Client: The target is a YD repeat protein from Alphaproteobacteria, possibly a single domain of it: MTPQTKQDCRYFLSYSGVKLPINLVSPLDPEALANRNTYIRAWFDARERLIRFEKLVYGEIELVHCYDYDDDGVLRRAAITMLDEEPVYVSFDQASSDAPAA

The starting design is a 65-residue minibinder: MKVEIRGEYIVVYMPPGPERRQTINVVRQIIRQVKSKRRAARLLRLIYGEPFREEDEPVAFPFHN

Co-folded model of the target and the binder:
């Protein structure tokens, strides 16, 4: 039995925006991939939140984003990898400690 | 692409407004993790894509090894 639930994989032409998680745009049917040198494949969790995408160029992965969210759906961390380079890690929270002083 | 290297700075063009707070934080964290200005600029262009908007404003980030 395989833990491969990548049937949620969706394809997109591009992405846009200046905020993470990046907005993926122009959905593609899988059949359209044969005609393209550049496309994006992406995975979403059960709540439809983007958890990973890969940009492919000529069959090689050029960019990977992995996203982690907290229980409230707020982005906490991203791991971003360009080609064969080391991942960079970005944190978005301020330690998420309970600050009940409010 | 909407990222320039100017001397000891990396200049990133981003829209004004509250959303740029996250972008500034992201850029700052990335710059600390890459080996050179050239690699940082390349990664930032790749992450944020193109094109930039005409309303984008430059923000300068000092680069240190």
């Amino acid at each position: 039995m395989t833990p491969q639930t990548k049937q949620d994989c969706r394809y997109f032409l591009s992405y846009s925006g200046v905020k993470l998680p990046i907005n993926l745009v122009s959905p593609l049917d899988p059949e359209a991939l044969a005609n393209r040198n550049t496309y994006i494949r992406a995975w979403f969790d059960a709540r439809e939140r983007l958890i990973r995408f890969e940009k492919l160029v000529y069959g090689e992965i050029e960019l990977v984003h992995c996203y982690d969210y907290d229980d409230d759906g707020v982005l906490r961390r991203a791991a971003i990898t360009m080609l064969d380079e080391e991942p960079v890690y970005v944190s978005f929270d301020q330690a998420s400690s309970d600050a009940p002083a409010a | 692409m909407k990222v320039e290297i100017r001397g000891e700075y990396i200049v990133v063009y981003m829209p004004p407004g509250p959303e740029r707070r996250q972008t500034i934080n992201v850029v700052r964290q990335i710059i600390r993790q890459v080996k050179s200005k050239r690699r940082a600029a390349r990664l930032l262009r790749l992450i944020y894509g193109e094109p930039f908007r005409e309303e984008d404003e430059p923000v300068a980030f000092p680069f240190h090894n």

Where do they meet?

Consultant: At a largely hydrophobic patch of target strands and the adjoining loop around Val18 and Leu20. In the binder's first helix, Gln22, Thr23, Gln29 and Gln33 hydrogen-bond to the target backbone, while Val26 rests on target Leu20, Val90 and Phe92. In its second helix, Leu43, Leu46 and Ile47 cover the area around target Ile80 and Met82. Just beyond, binder Tyr48 meets target Val18. All structures and binding effects here, however plausible, are computed rather than measured.

Client: What does p.Thr23Ala do in the first helix?

Consultant: Predicted binding is about the same, so the starting design remains the parent sequence, the one that mutants are built from and compared with. Alanine lacks the hydroxyl that bonds to the backbone of target Val18. Binder Glu50 meanwhile gains contacts with target Ser16 and Gly17, which may compensate.

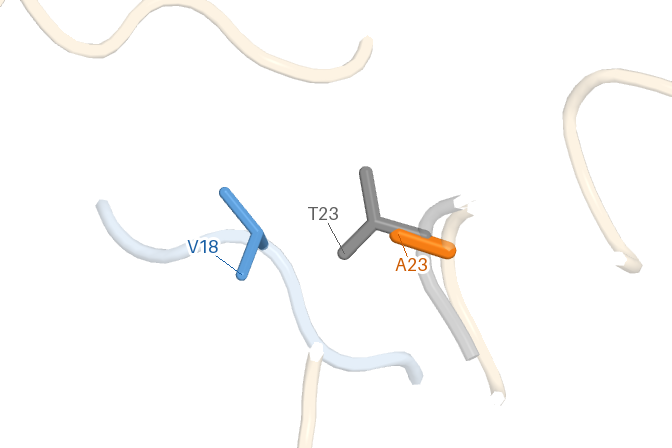
p.Thr23Ala beside target Val18, with the old side chain gray, the new one orange and the target blue. In every panel, a dashed line is a polar contact in that particular model; some don't hold up in repeat predictions, and the text doesn't count them.

Client: And p.Ile47Ala, in the second helix?

Consultant: This mutant is a better predicted binder and becomes the parent sequence. Isoleucine lies against target His65 and Ile80; alanine keeps the Ile80 contact and hydrogen-bonds to His65 through its own backbone. Binder Tyr48 also reaches target Leu20. The smaller side chain may let this segment settle closer.

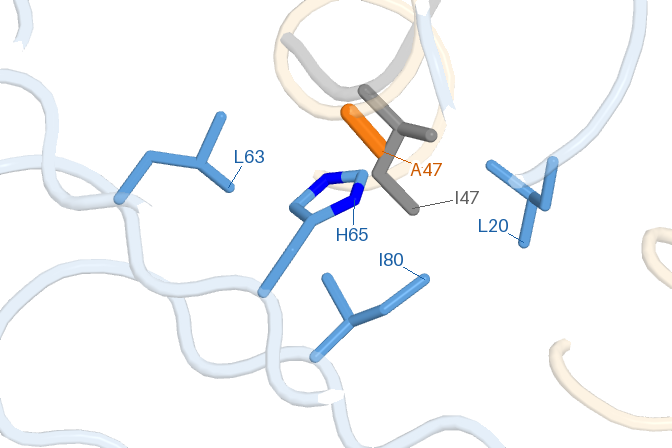
p.Ile47Ala among target Leu20, Leu63, His65 and Ile80.

Client: What about p.Arg21Lys, in the first helix?

Consultant: The calculation shows no real preference, and the parent sequence stays. Arginine only grazes target Asp98, and lysine, also positive, finds no lasting partner, so little seems to be at stake.

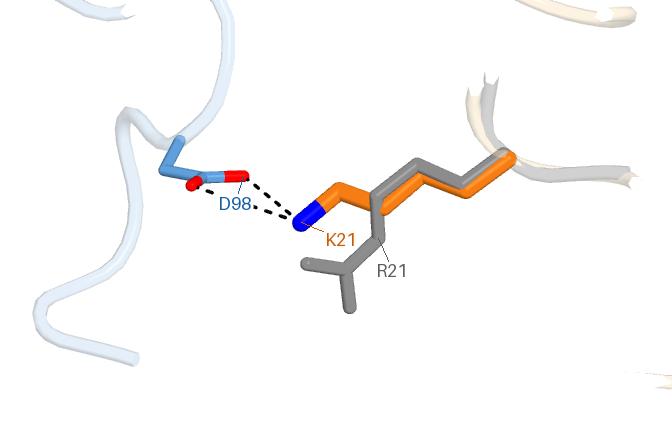
p.Arg21Lys near target Asp98.

Client: How does p.Gln22Tyr fare together with p.Ala47Ile?

Consultant: The pair is strongly disfavored by the calculation and is dropped. In the parent sequence, Gln22 touches target Lys19 and Phe92 and bonds to the Leu20 backbone, while Ala47 bonds to target His65. The mutant cannot be placed reliably on the target, so its contacts are unknown. Tyrosine may fit poorly where the slimmer amide sits, but this comparison cannot separate the two mutations.

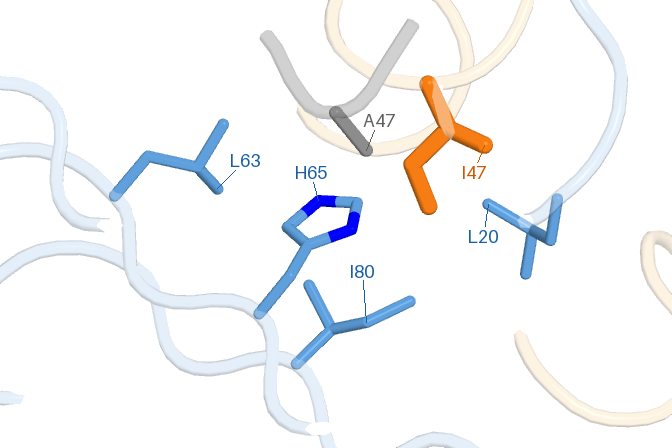
p.Ala47Ile with target Leu20, Leu63, His65 and Ile80.

Client: And p.Ala47Ile with p.Gly49Pro, in the loop after the second helix?

Consultant: The modelled interface improves, making this the new parent sequence. Gly49 hardly reaches target Tyr15, whereas proline rests against it. Ile47 keeps the contact with target Ile80 but loses the His65 bond. Binder Ile30 gains target Val90, while Tyr48 leaves target Leu20 and Ile22.

With isoleucine restored, proline is the only difference from the starting design, so the gain over that design belongs to it. Its ring plausibly offers the tyrosine a nonpolar surface while stiffening the loop.

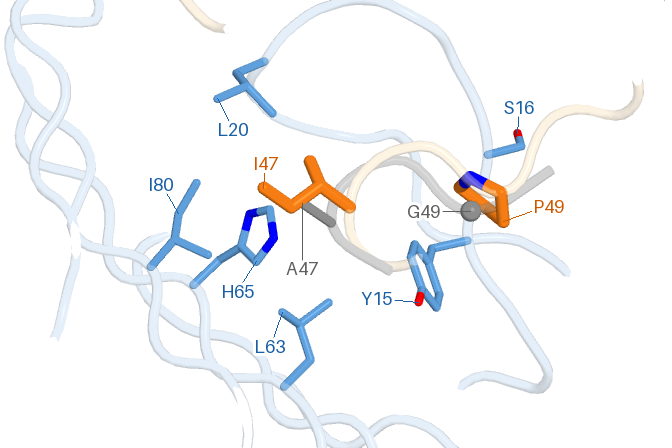
p.Ala47Ile and p.Gly49Pro with target Tyr15, Ser16, Leu20, Leu63, His65 and Ile80.

Client: What happens next door with p.Glu50Lys?

Consultant: Predicted binding hardly moves, and Glu50 stays. Glutamate lies along target Ser16 and Gly17, bonding to the Gly17 backbone; lysine touches target Val18 instead. Tolerance of a charge reversal suggests that neither the negative charge nor that bond is essential.

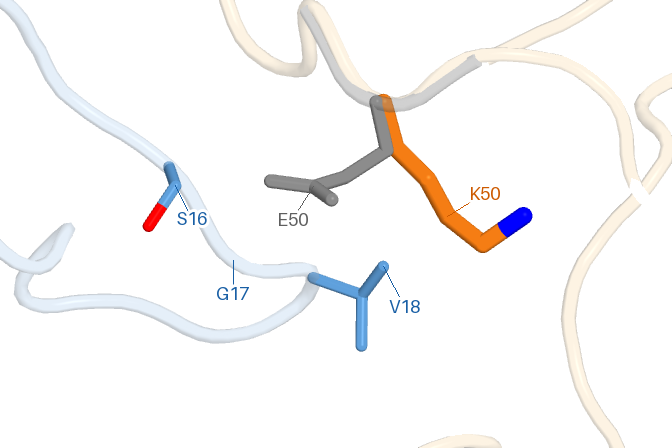
p.Glu50Lys beside target Ser16, Gly17 and Val18.

Client: And p.Glu19Ala, in the first helix?

Consultant: It is a comparable predicted binder and is not carried forward. Glutamate touches target Val18 and Lys19, alanine only Lys19, and binder Ile30 slips off target Val90. Despite the nearby lysine, the acidic group appears to add little.

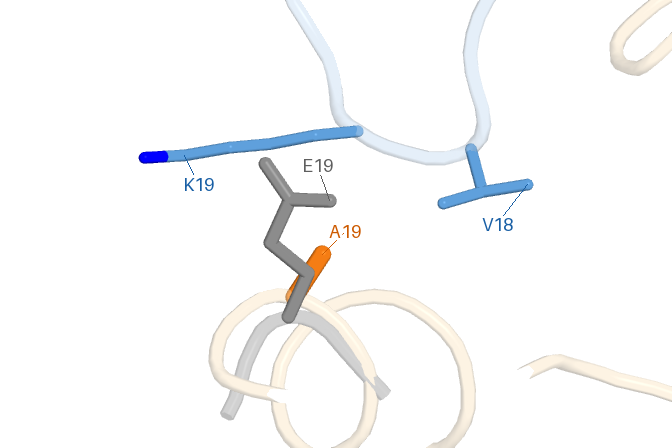
p.Glu19Ala near target Val18 and Lys19.

Client: What of p.Ile30Met in the first helix, with p.Tyr48Trp in the loop?

Consultant: Predicted binding is much weaker, so neither is kept. Met30 retains isoleucine's contact with target Val90 and adds Val88, and Trp48 meets target Val18 as tyrosine does. Elsewhere, binder Gln22 stops packing against target Leu20. The longer chain or the larger ring may shift the binder, but neither can be blamed alone.

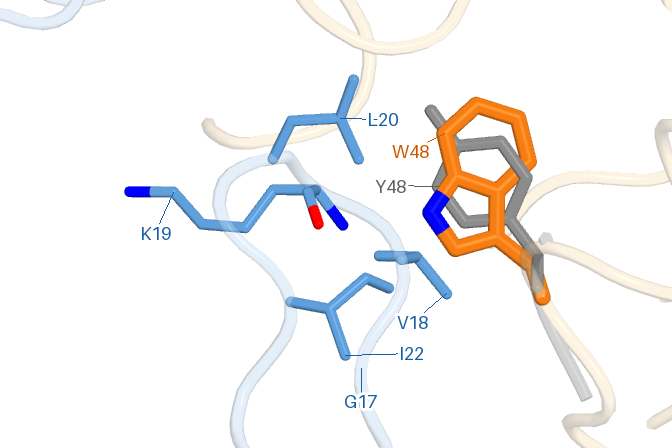
p.Tyr48Trp with target Gly17, Val18, Lys19, Leu20 and Ile22.

Client: How about p.Val27Ile, in the first helix?

Consultant: It is essentially neutral in the calculation, and valine stays. Neither side chain makes sustained contact with the target. Binder Glu19 loses target Val18 and binder Ile30 loses target Val90, at no evident cost.

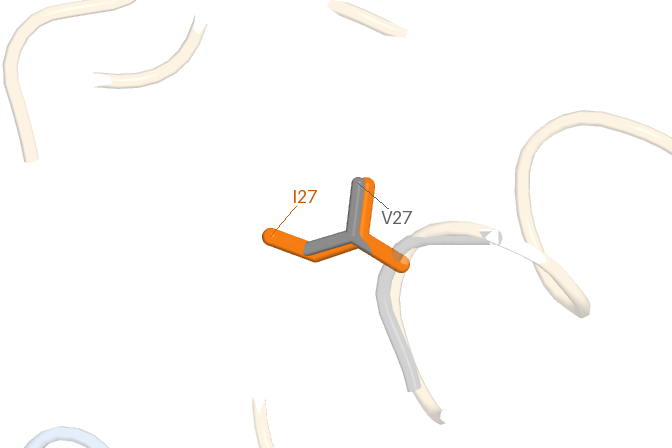
p.Val27Ile, with no target residue close enough to draw.

Client: What does p.Gln22Tyr do by itself?

Consultant: It is predicted to weaken binding greatly, so Gln22 is retained. Glutamine fits against target Lys19, Leu20 and Phe92 while bonding to the Leu20 backbone. The mutant has no dependable bound arrangement to inspect, but this mutation alone suffices for the loss. A rigid aromatic ring probably cannot reproduce the amide's bond in the same space.

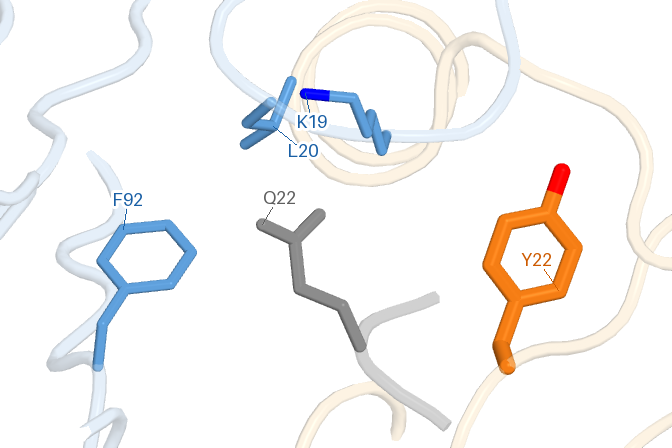
p.Gln22Tyr laid onto the parent sequence's pose, beside target Lys19, Leu20 and Phe92.

Client: And p.Arg39Lys, in the second helix?

Consultant: The modelled interface is about as good as before, and the parent sequence holds. In it, Arg39 only brushes target Met82 and Glu85, whereas lysine lies against Glu85 and forms a salt bridge. Such pairs often gain little, because both charges give up favorable contact with water, and that may apply here.

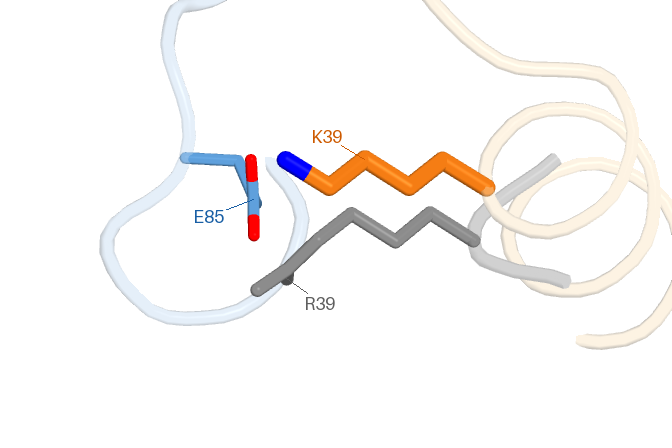
p.Arg39Lys beside target Glu85.

Client: Back in the first helix, what about p.Thr23Asn?

Consultant: Predicted binding stays level, and threonine is kept. Asparagine preserves the bond to the backbone of target Val18. Binder Asn25 gains a bond to the backbone of target Ser91, while binder Gln22 and Ile30 lose target Lys19 and Val90, respectively. Together with the alanine result, this suggests a tolerant position.

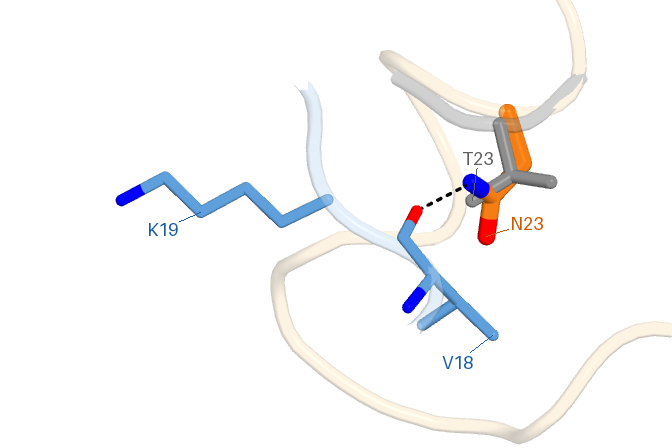
p.Thr23Asn near target Val18 and Lys19.

Client: What does p.Glu8Asp do?

Consultant: The calculation is indifferent, so nothing is carried forward. This binder loop residue has no persistent target contact in either form, and shortening it preserves the charge.

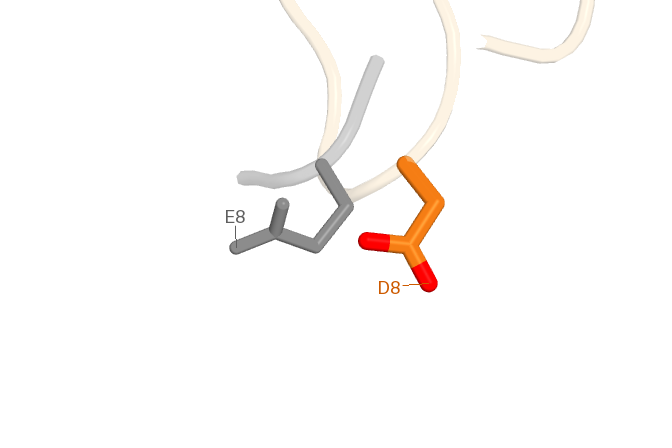
p.Glu8Asp, with no target residue near enough to show.

Client: And p.Glu50Ser?

Consultant: This mutant is neither a better nor a poorer predicted binder, and is set aside. Serine gives up glutamate's contact with target Ser16 and its bond to Gly17, which it now only skims. Binder Tyr48 gains target Ile22 as Ile30 loses target Val90. Again, the Gly17 bond looks dispensable.

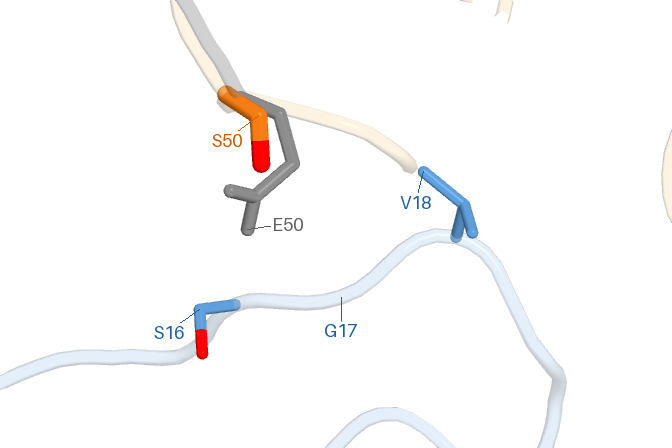
p.Glu50Ser with target Ser16, Gly17 and Val18.

Client: What if p.Glu19Arg is combined with p.Glu50Asp?

Consultant: Predicted binding is much the same, leaving the parent sequence in place. Arg19 trades glutamate's packing against target Val18 and Lys19 for glancing contact with Lys19 and Ala101. Asp50 keeps the bond to target Gly17 and adds one to Ser16. The effects could cancel, though both positions also tolerate single mutations.

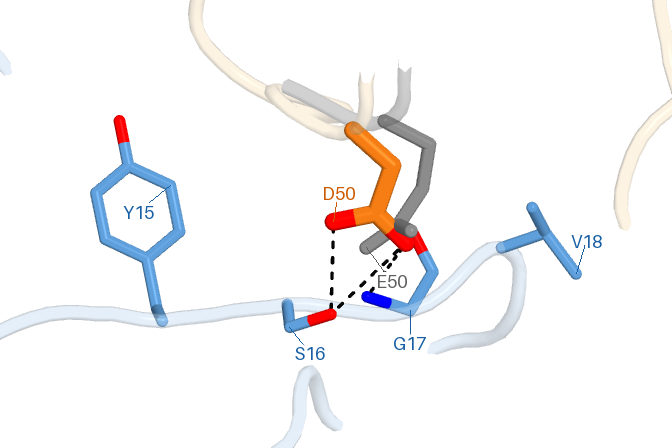
p.Glu50Asp beside target Tyr15, Ser16, Gly17 and Val18.

Client: How about p.Gln33Trp in the first helix, with p.Tyr48Met?

Consultant: The modelled interface deteriorates sharply, and both are discarded. Like glutamine, Trp33 touches target Val88 and Tyr89 and bonds to the Tyr89 backbone, and Met48 still meets target Val18. Those contacts do not explain the loss. Binder Gln22 and Ile30 do lose their packing against target Leu20 and Val90, hinting at a changed fit that either mutation could cause.

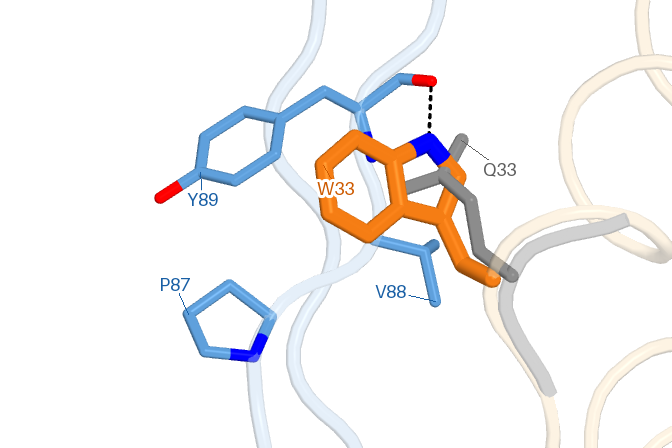
p.Gln33Trp with target Pro87, Val88 and Tyr89.

Client: And p.Asn25Thr in the first helix, with p.Glu50Asn?

Consultant: The pair leaves predicted binding roughly unchanged and is not adopted. Asn25 lightly touches target Ser91 and Asp93, threonine only Ser91. Asn50 keeps the bond to target Gly17 but leaves Ser16. Binder Tyr48 picks up target Ile22, and Ile30 loses target Val90. Both mutated positions seem peripheral.

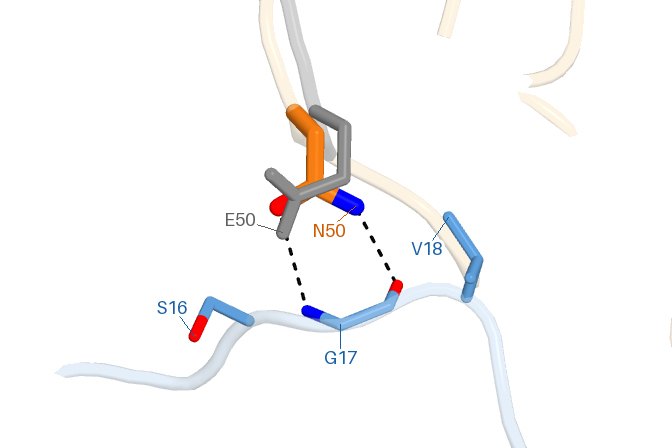
p.Glu50Asn near target Ser16, Gly17 and Val18.

Client: What does p.Tyr48Asn do?

Consultant: It makes a far poorer predicted binder, so tyrosine stays. Asparagine still touches target Val18, but binder Gln22 loses its packing against target Leu20, as in the mutants carrying Trp48 or Met48. That is unlikely to be the whole explanation, since the favored Ala47 mutant lacks this packing too. Here the loss traces to position 48 alone. Tyrosine's particular size and shape may seat the binder against the target loop in a way that a small amide cannot.

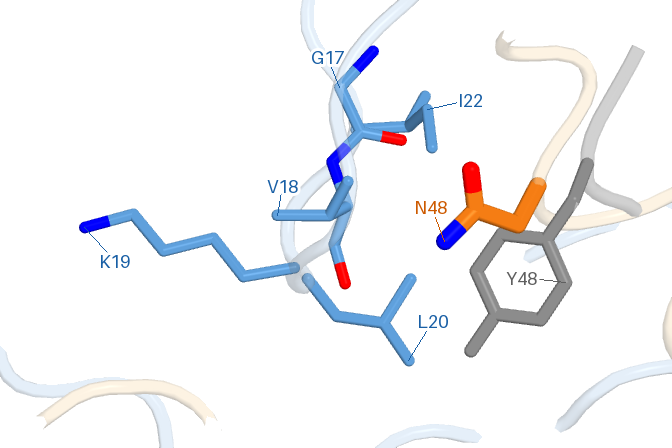
p.Tyr48Asn with target Gly17, Val18, Lys19, Leu20 and Ile22.

Client: Which design comes out best overall?

Consultant: The one that differs from the start only by p.Gly49Pro. It is a far better predicted binder than the starting design, and its interface is modelled with confidence. Its sequence is: MKVEIRGEYIVVYMPPGPERRQTINVVRQIIRQVKSKRRAARLLRLIYPEPFREEDEPVAFPFHN

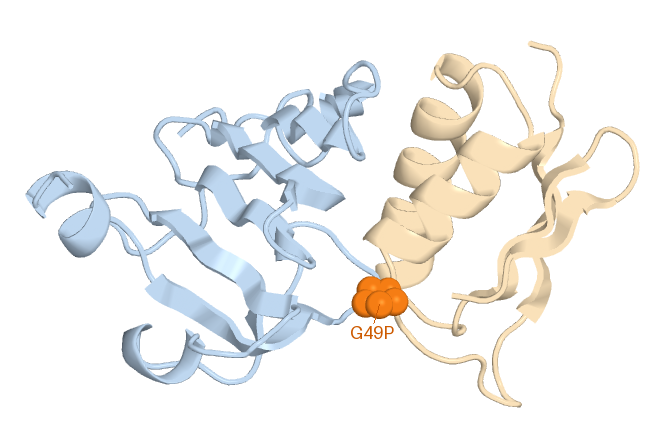
The whole final complex, with the target pale blue, the binder pale orange and the p.Gly49Pro side chain as orange spheres.

Client: So what does this target want from a binder?

Consultant: The predictions favor nonpolar cover for its strands, combined with hydrogen bonds to its backbone. Binder Val26, Leu43, Leu46 and Ile47 supply the cover, across target Leu63, Ile80, Met82, Val88, Val90 and Phe92. Binder Gln22, Gln29 and Gln33 bond to the backbone at target Leu20, Ser91 and Tyr89. Of these binder positions, only 22 and 47 are mutated singly, so the roles of the others rest mainly on modelled contacts.

The clearest preferences are for glutamine at binder position 22, tyrosine at 48 beside target Val18, and proline at 49 against target Tyr15. At 47, alanine is favored over isoleucine when 49 is glycine, but is untested alongside proline.

The calculation argues against tyrosine at 22 and asparagine at 48. It also disfavors Met30 with Trp48 and Trp33 with Met48, though only as pairs. Positions 8, 19, 21, 23, 25, 27, 39 and 50 accept the mutations tried without benefit, even when a salt bridge or hydrogen bond is added. The predictions therefore favor preserving the fit around the target's Tyr15 to Leu20 stretch over adding polar contacts at the margins.